# Minibinder design against a DUF2188 domain-containing protein

The target was the DUF2188 domain-containing protein from Cryobacterium glaciale.

Target sequence: MATGDISTYNEDGTWKSAVEGSSRAAHVGGTKAEQQAIGKDLAKGRRVEHTVRNLNGQIAQKNSYGNDAYPPAG

Starting binder sequence: PPPKLSMSEANRHLKRNMREIERLVGPGSPVYQRFDRLIAEAQDLPAKAMHRAADRIVDEMERALARLRAQ

A model of the two together, with the target as the first chain:
Amino acid sequence: MATGDISTYNEDGTWKSAVEGSSRAAHVGGTKAEQQAIGKDLAKGRRVEHTVRNLNGQIAQKNSYGNDAYPPAG
Amino acid sequence: PPPKLSMSEANRHLKRNMREIERLVGPGSPVYQRFDRLIAEAQDLPAKAMHRAADRIVDEMERALARLRAQ
Repeated sequence: MATGDISTYNEDGTWKSAVEGSSRAAHVGGTKAEQQAIGKDLAKGRRVEHTVRNLNGQIAQKNSYGNDAYPPAG
Repeated sequence: PPPKLSMSEANRHLKRNMREIERLVGPGSPVYQRFDRLIAEAQDLPAKAMHRAADRIVDEMERALARLRAQ
């Protein structure tokens, strides 16, 4: 888990997506599937890892979206 | 039946109890795997049903822990 990665989780019955290291959720609400899709899009846009957590806090899914995707510029 | 725990309390108890079950029986145990599946199913429910399911799962985990500790 690295600062800047995206986590999707449930807090007090509300699904949220947050940037790791931030004290605030970037997006909140919806079903698990809806918020997971939002978190995925955030991670893709930021080219970081997306972690989805179960109700008990355990990692259910983890996907990396190009943490080393710079082609050689020449 | 109304849940005994708030959803916040249920989340905390699920986390704590799942860690303890894993410690006692391991993640490959049928007991652990059953609770893992129950949690996965609960989190796909609408919020009110999810809350009731989480509360019930916590109760079941506490009963399972009592049995495991008595062994």

All structures here, and the binding outcomes drawn from them, were computed rather than measured.

## Binder helix 1 against target L55 and N56

Trial 1 made the binder replacements S8D, L14P and Y32Q. S8 had hydrogen-bonded to target D12, L14 had rested against target L55 and N56, and Y32 had hydrogen-bonded to target Q58. Predicted affinity fell sharply from the start. No reliable binding pose emerged, perhaps because proline disrupted helix 1 or aspartate repelled target D12.

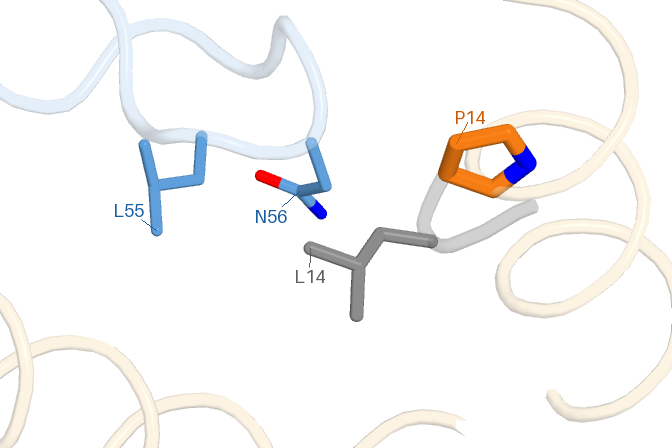
L14P overlaid on the earlier pose, with the old side chain gray, the new one orange and target L55 and N56 blue. Throughout, dashed lines are the polar contacts of just the one model drawn; the text goes by what most predictions agree on, which may be fewer bonds.

Trial 2 made L14A alone, shortening the side chain that met target L55 and N56. The variant came out far behind the start in the prediction. Its placement was uncertain, suggesting that this version of helix 1 relied on leucine's nonpolar bulk.

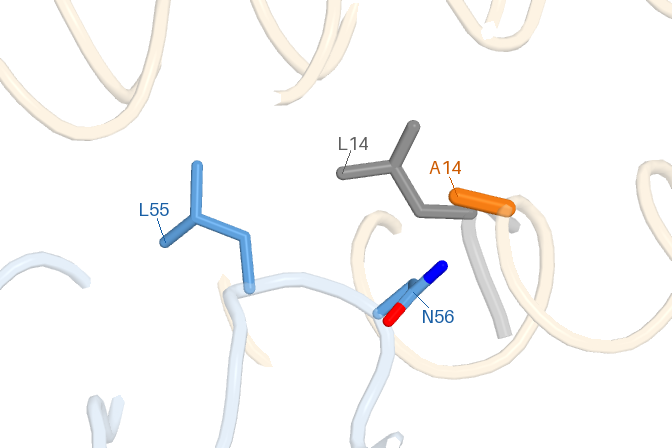
L14A beside target L55 and N56.

Trial 3 combined L14F, Q43E and M50W. All three old residues had touched target L55; Q43 had hydrogen-bonded to its backbone and to target N54, and also met target W15 and K32. Predicted affinity was much lower than at the start. The complex was poorly defined, possibly because two bulky rings crowded target L55.

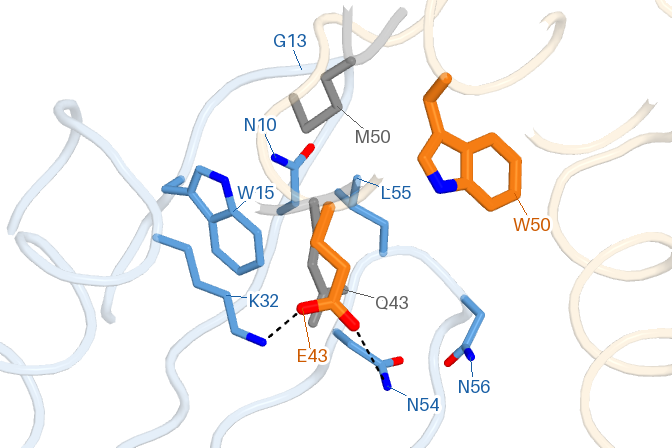
Q43E and M50W among target W15, K32, N54 and L55.

## The edge at target K32 and the turn around target D12

Trial 4 introduced D44N on helix 2, where the aspartate had only grazed target K32. Predicted affinity rose, and this design became the current lead. Asparagine made the same marginal contact, so the contacts did not explain the gain.

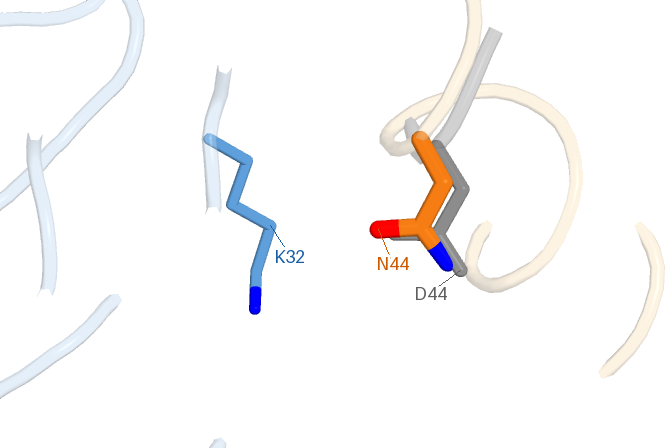
D44N near target K32.

Trial 5 tried N11R, L24R and Q71R. N11 had hydrogen-bonded to the backbone of target D12, while the other two had no lasting target contact. This design came out behind the current lead in the prediction. R11 reached the backbones of target N10 and L55. Binder Q43 gained a hydrogen bond with target W15 but lost target N54, and binder M18 left target N56. Those losses may have outweighed the new bonds.

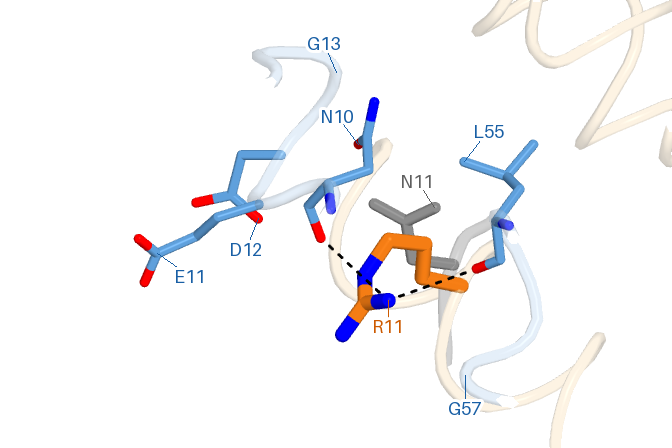
N11R with target N10, D12 and L55.

## Binder helices 2 and 3 facing target W15 and the L55 loop

Trial 6 paired Y32T with M50F. Y32 had bonded to target Q58, and M50, on helix 3, had lain against target G13 and L55. Predicted affinity fell far below that of the current lead. No dependable pose remained; threonine may have lacked tyrosine's reach, or a rigid ring may have fitted less well than flexible methionine.

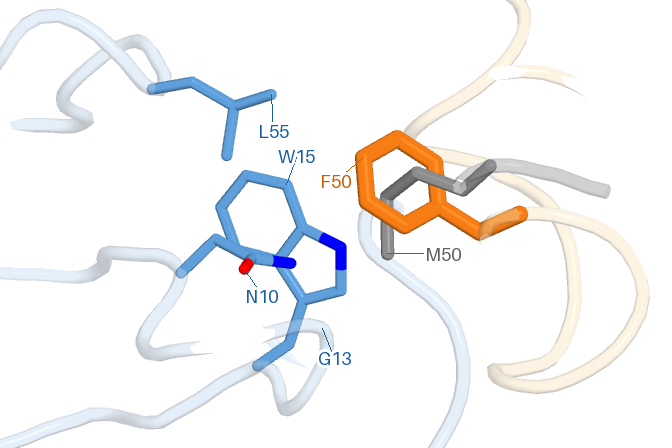
M50F facing target G13, W15 and L55.

Trial 7 brought together Y32H, I39N and M50A. The old residues had touched, respectively, target Q58, target N56, and target G13 and L55. The prediction put the variant far behind. It had no settled placement, plausibly because nonpolar surface was stripped from two helices at once.

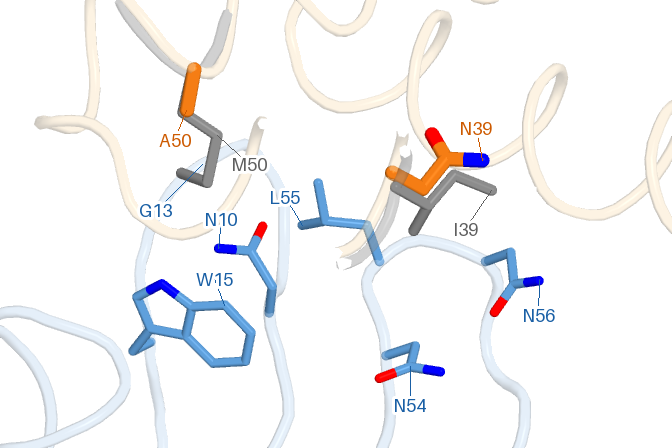
I39N and M50A overlaid on the earlier pose, near target G13, L55 and N56.

Trial 8 made K15E, E22R and Q43M. K15 had touched target N56, E22 had brushed target Q58, and Q43 had bonded to target N54 and the target L55 backbone. Predicted affinity was lower. E15 still met target N56, and R22 made no lasting contact. M43 kept glutamine's neighbours without its hydrogen bonds, a likely cost, although the bonds from binder N11 and Y32 also disappeared.

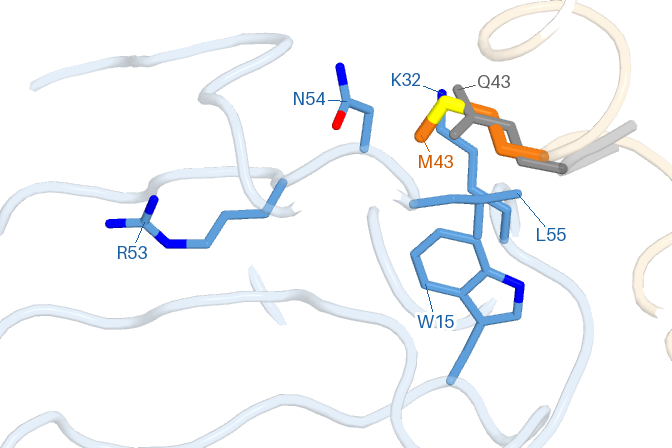
Q43M among target W15, K32, N54 and L55.

Trial 9 combined N11R with Q43S, replacing the amides that had bonded to target D12 and to target N54 and L55, respectively. The pair came out ahead in the prediction and joined D44N in the current lead. R11 again bonded to the backbones of target N10 and L55. S43 touched target W15 and N54 and kept the target L55 backbone bond, while binder M50 gained contact with target W15. Serine may have supplied that bond with less crowding, though neither replacement was tested alone.

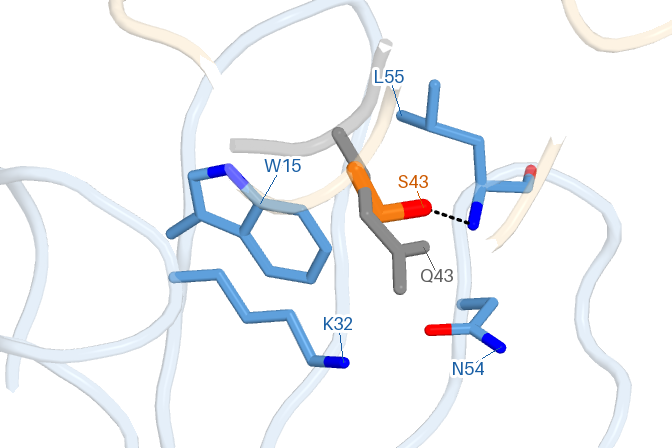
Q43S with target W15, K32, N54 and L55.

## The target turn at D12 and G13

Trial 10 made R11N, L45R and A47R. R11 had bonded to the backbones of target N10 and L55; L45, in a loop, and A47, on helix 3, had no persistent target contact. Predicted affinity rose, and all three were carried forward. N11 bonded to the backbones of target D12 and L55, and binder L14 regained target N56. R45 did not engage the target, while R47 skimmed target D12, G13 and T14. Positive charge there may have suited this acidic turn, but the contributions could not be separated.

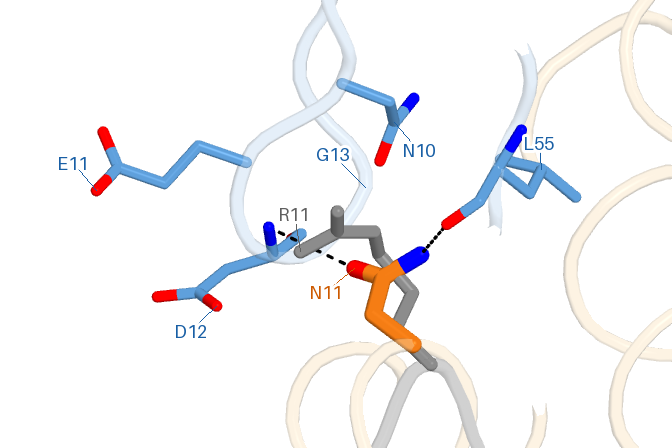
R11N near target N10, D12 and L55.

## Binder helix 2 along target N54 to N56

Trial 11 introduced I39H, A40R and N44F. I39 had leaned on target N56, while A40 and N44 had lightly touched target N54 and K32, respectively. Predicted affinity was far lower than for the current lead. The binder could not be placed reliably. As in trial 7, a more polar residue at position 39 may have weakened the packing.

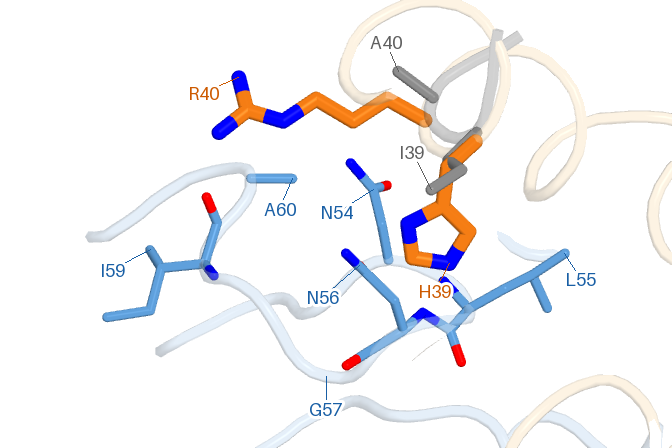
I39H and A40R overlaid on the earlier pose, along target N54, L55 and N56.

Trial 12 changed only S43L, where serine had met target W15 and N54 and bonded to the target L55 backbone. Predicted affinity fell steeply, and no clear pose survived. Leucine's side chain cannot donate a hydrogen bond, and neither could the glutamate or methionine tried here, which suggested that this position needed a donor.

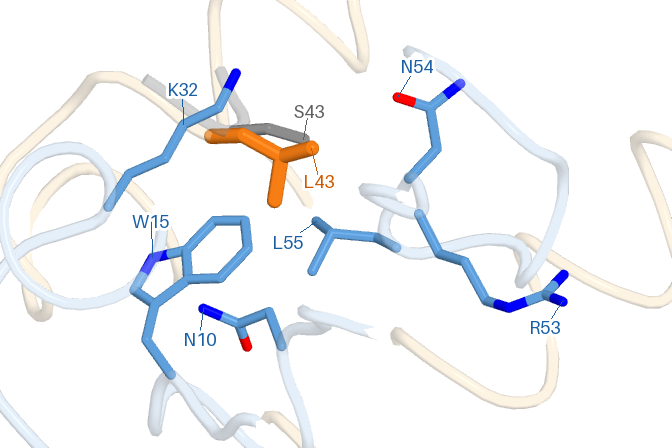
S43L beside target W15, N54 and L55.

## The helix 1 face across both target loops

Trial 13 made the single replacement L14E at the contact with target L55 and N56. It came out far behind in the prediction. The pose was uncertain, probably because burying a carboxylate beside target L55 was costly.

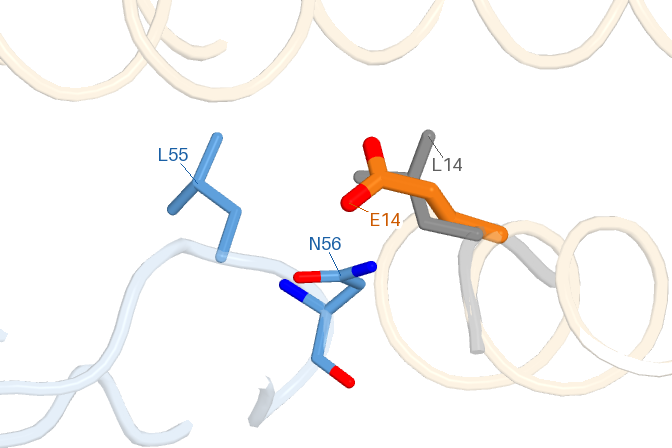
L14E overlaid on the earlier pose, beside target L55 and N56.

Trial 14 combined M7K, K15H and A42E. M7 had covered target D12, G13 and L55, while K15 and A42 had grazed target N56 and L55, respectively. Predicted affinity was much lower. No convincing complex formed, perhaps because two new charges flanked the nonpolar target L55.

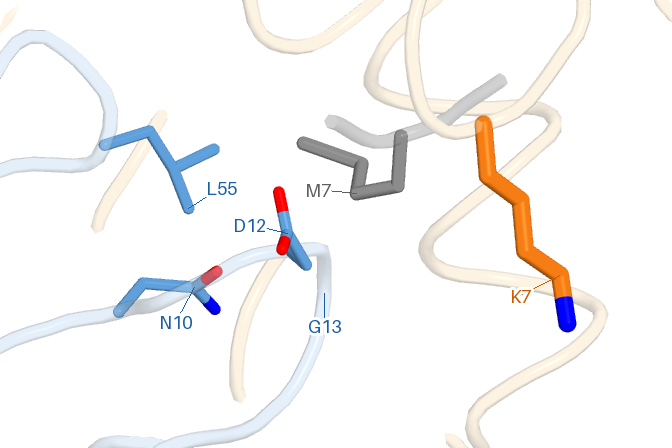
M7K near target D12, G13 and L55.

Trial 15 tried L14H, K15M and M18K. L14 had contacted target L55 and N56; K15 and M18 had brushed target N56, and M18 also target Q58. The prediction left this variant far behind the current lead. Its placement was unresolved, and polar groups at positions 14 and 18 may have spoiled the helix's packing face.

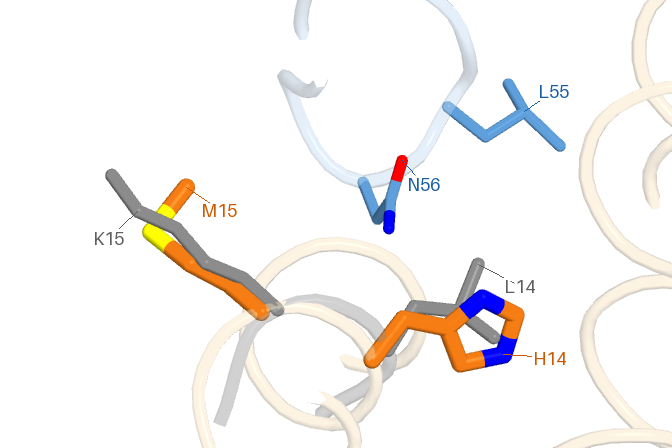
L14H and K15M overlaid on the earlier pose, with target L55 and N56.

Trial 16 made A10L, L14A and K15Q. A10 had no lasting target contact, L14 had met target L55 and N56, and K15 had skimmed target N56. Predicted affinity was higher, and all three entered the current lead. A14 and Q15 both sat against target N56, while L10 still made no regular target contact. Binder N11 gained a bond to target N10, binder M18 reached target Q58, and binder I39 picked up target L55 as binder M7 lost it. Given the opposite result for L14A in trial 2, L10 may have restored bulk within the binder, though Q15 or the intervening replacements could also have compensated.

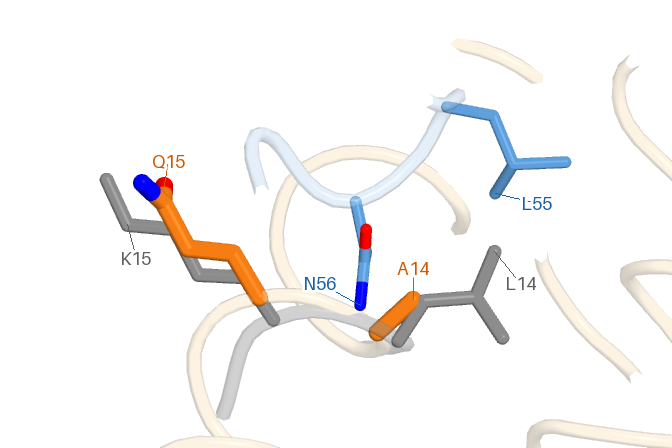
L14A and K15Q against target L55 and N56.

## The target surface from D12 to W15

Trial 17 combined M7Q, S43Y and R47K. M7 had touched target D12 and G13, and S43 had bonded to the target L55 backbone. R47 by then lay against target G13 and hydrogen-bonded to target T14 and the target D12 backbone. Predicted affinity fell greatly. No trustworthy pose emerged; tyrosine may have been too large despite its hydroxyl, and lysine may not have reproduced arginine's bonds.

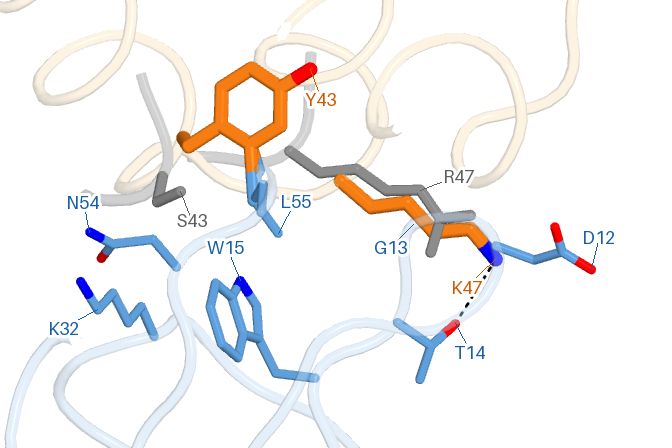
S43Y and R47K with target D12, G13, T14, W15, N54 and L55.

## The whole interface

The best design was that of trial 16, carrying A10L, L14A, K15Q, Q43S, D44N, L45R and A47R. Its predicted affinity was far higher than the start's, and its interface was modelled with confidence.

Final binder sequence: PPPKLSMSELNRHAQRNMREIERLVGPGSPVYQRFDRLIAEASNRPRKAMHRAADRIVDEMERALARLRAQ

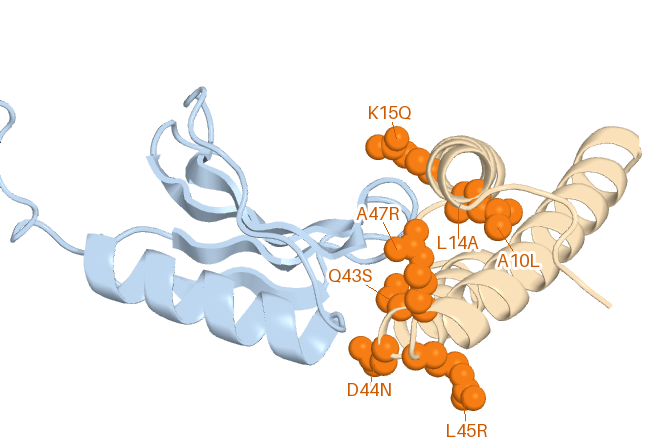
The final complex, with the target pale blue, the binder pale orange and side chains that differ from the start as orange spheres.

The predictions favored a binder that surrounded target L55 with nonpolar, nonaromatic side chains (binder I39, M50 and A54) and hydrogen-bonded to the exposed target backbone. A small donor, serine, suited binder position 43, while asparagine at 11 bridged the backbones of target D12 and L55. Binder M7, S8 and R47 covered the turn at target D12. Binder A14 and Q15 met target N56, although alanine at 14 was favored only in the later design that also carried L10 and Q15.

The clearest things to avoid, from single replacements, were leucine at binder position 43, glutamate at 14, and alanine at 14 in the starting sequence. The predictions also disfavored designs with aromatic rings at 14, 43 or 50, polar residues at 7 or 39, or proline in helix 1, but those replacements always came with others, so their individual costs remained uncertain.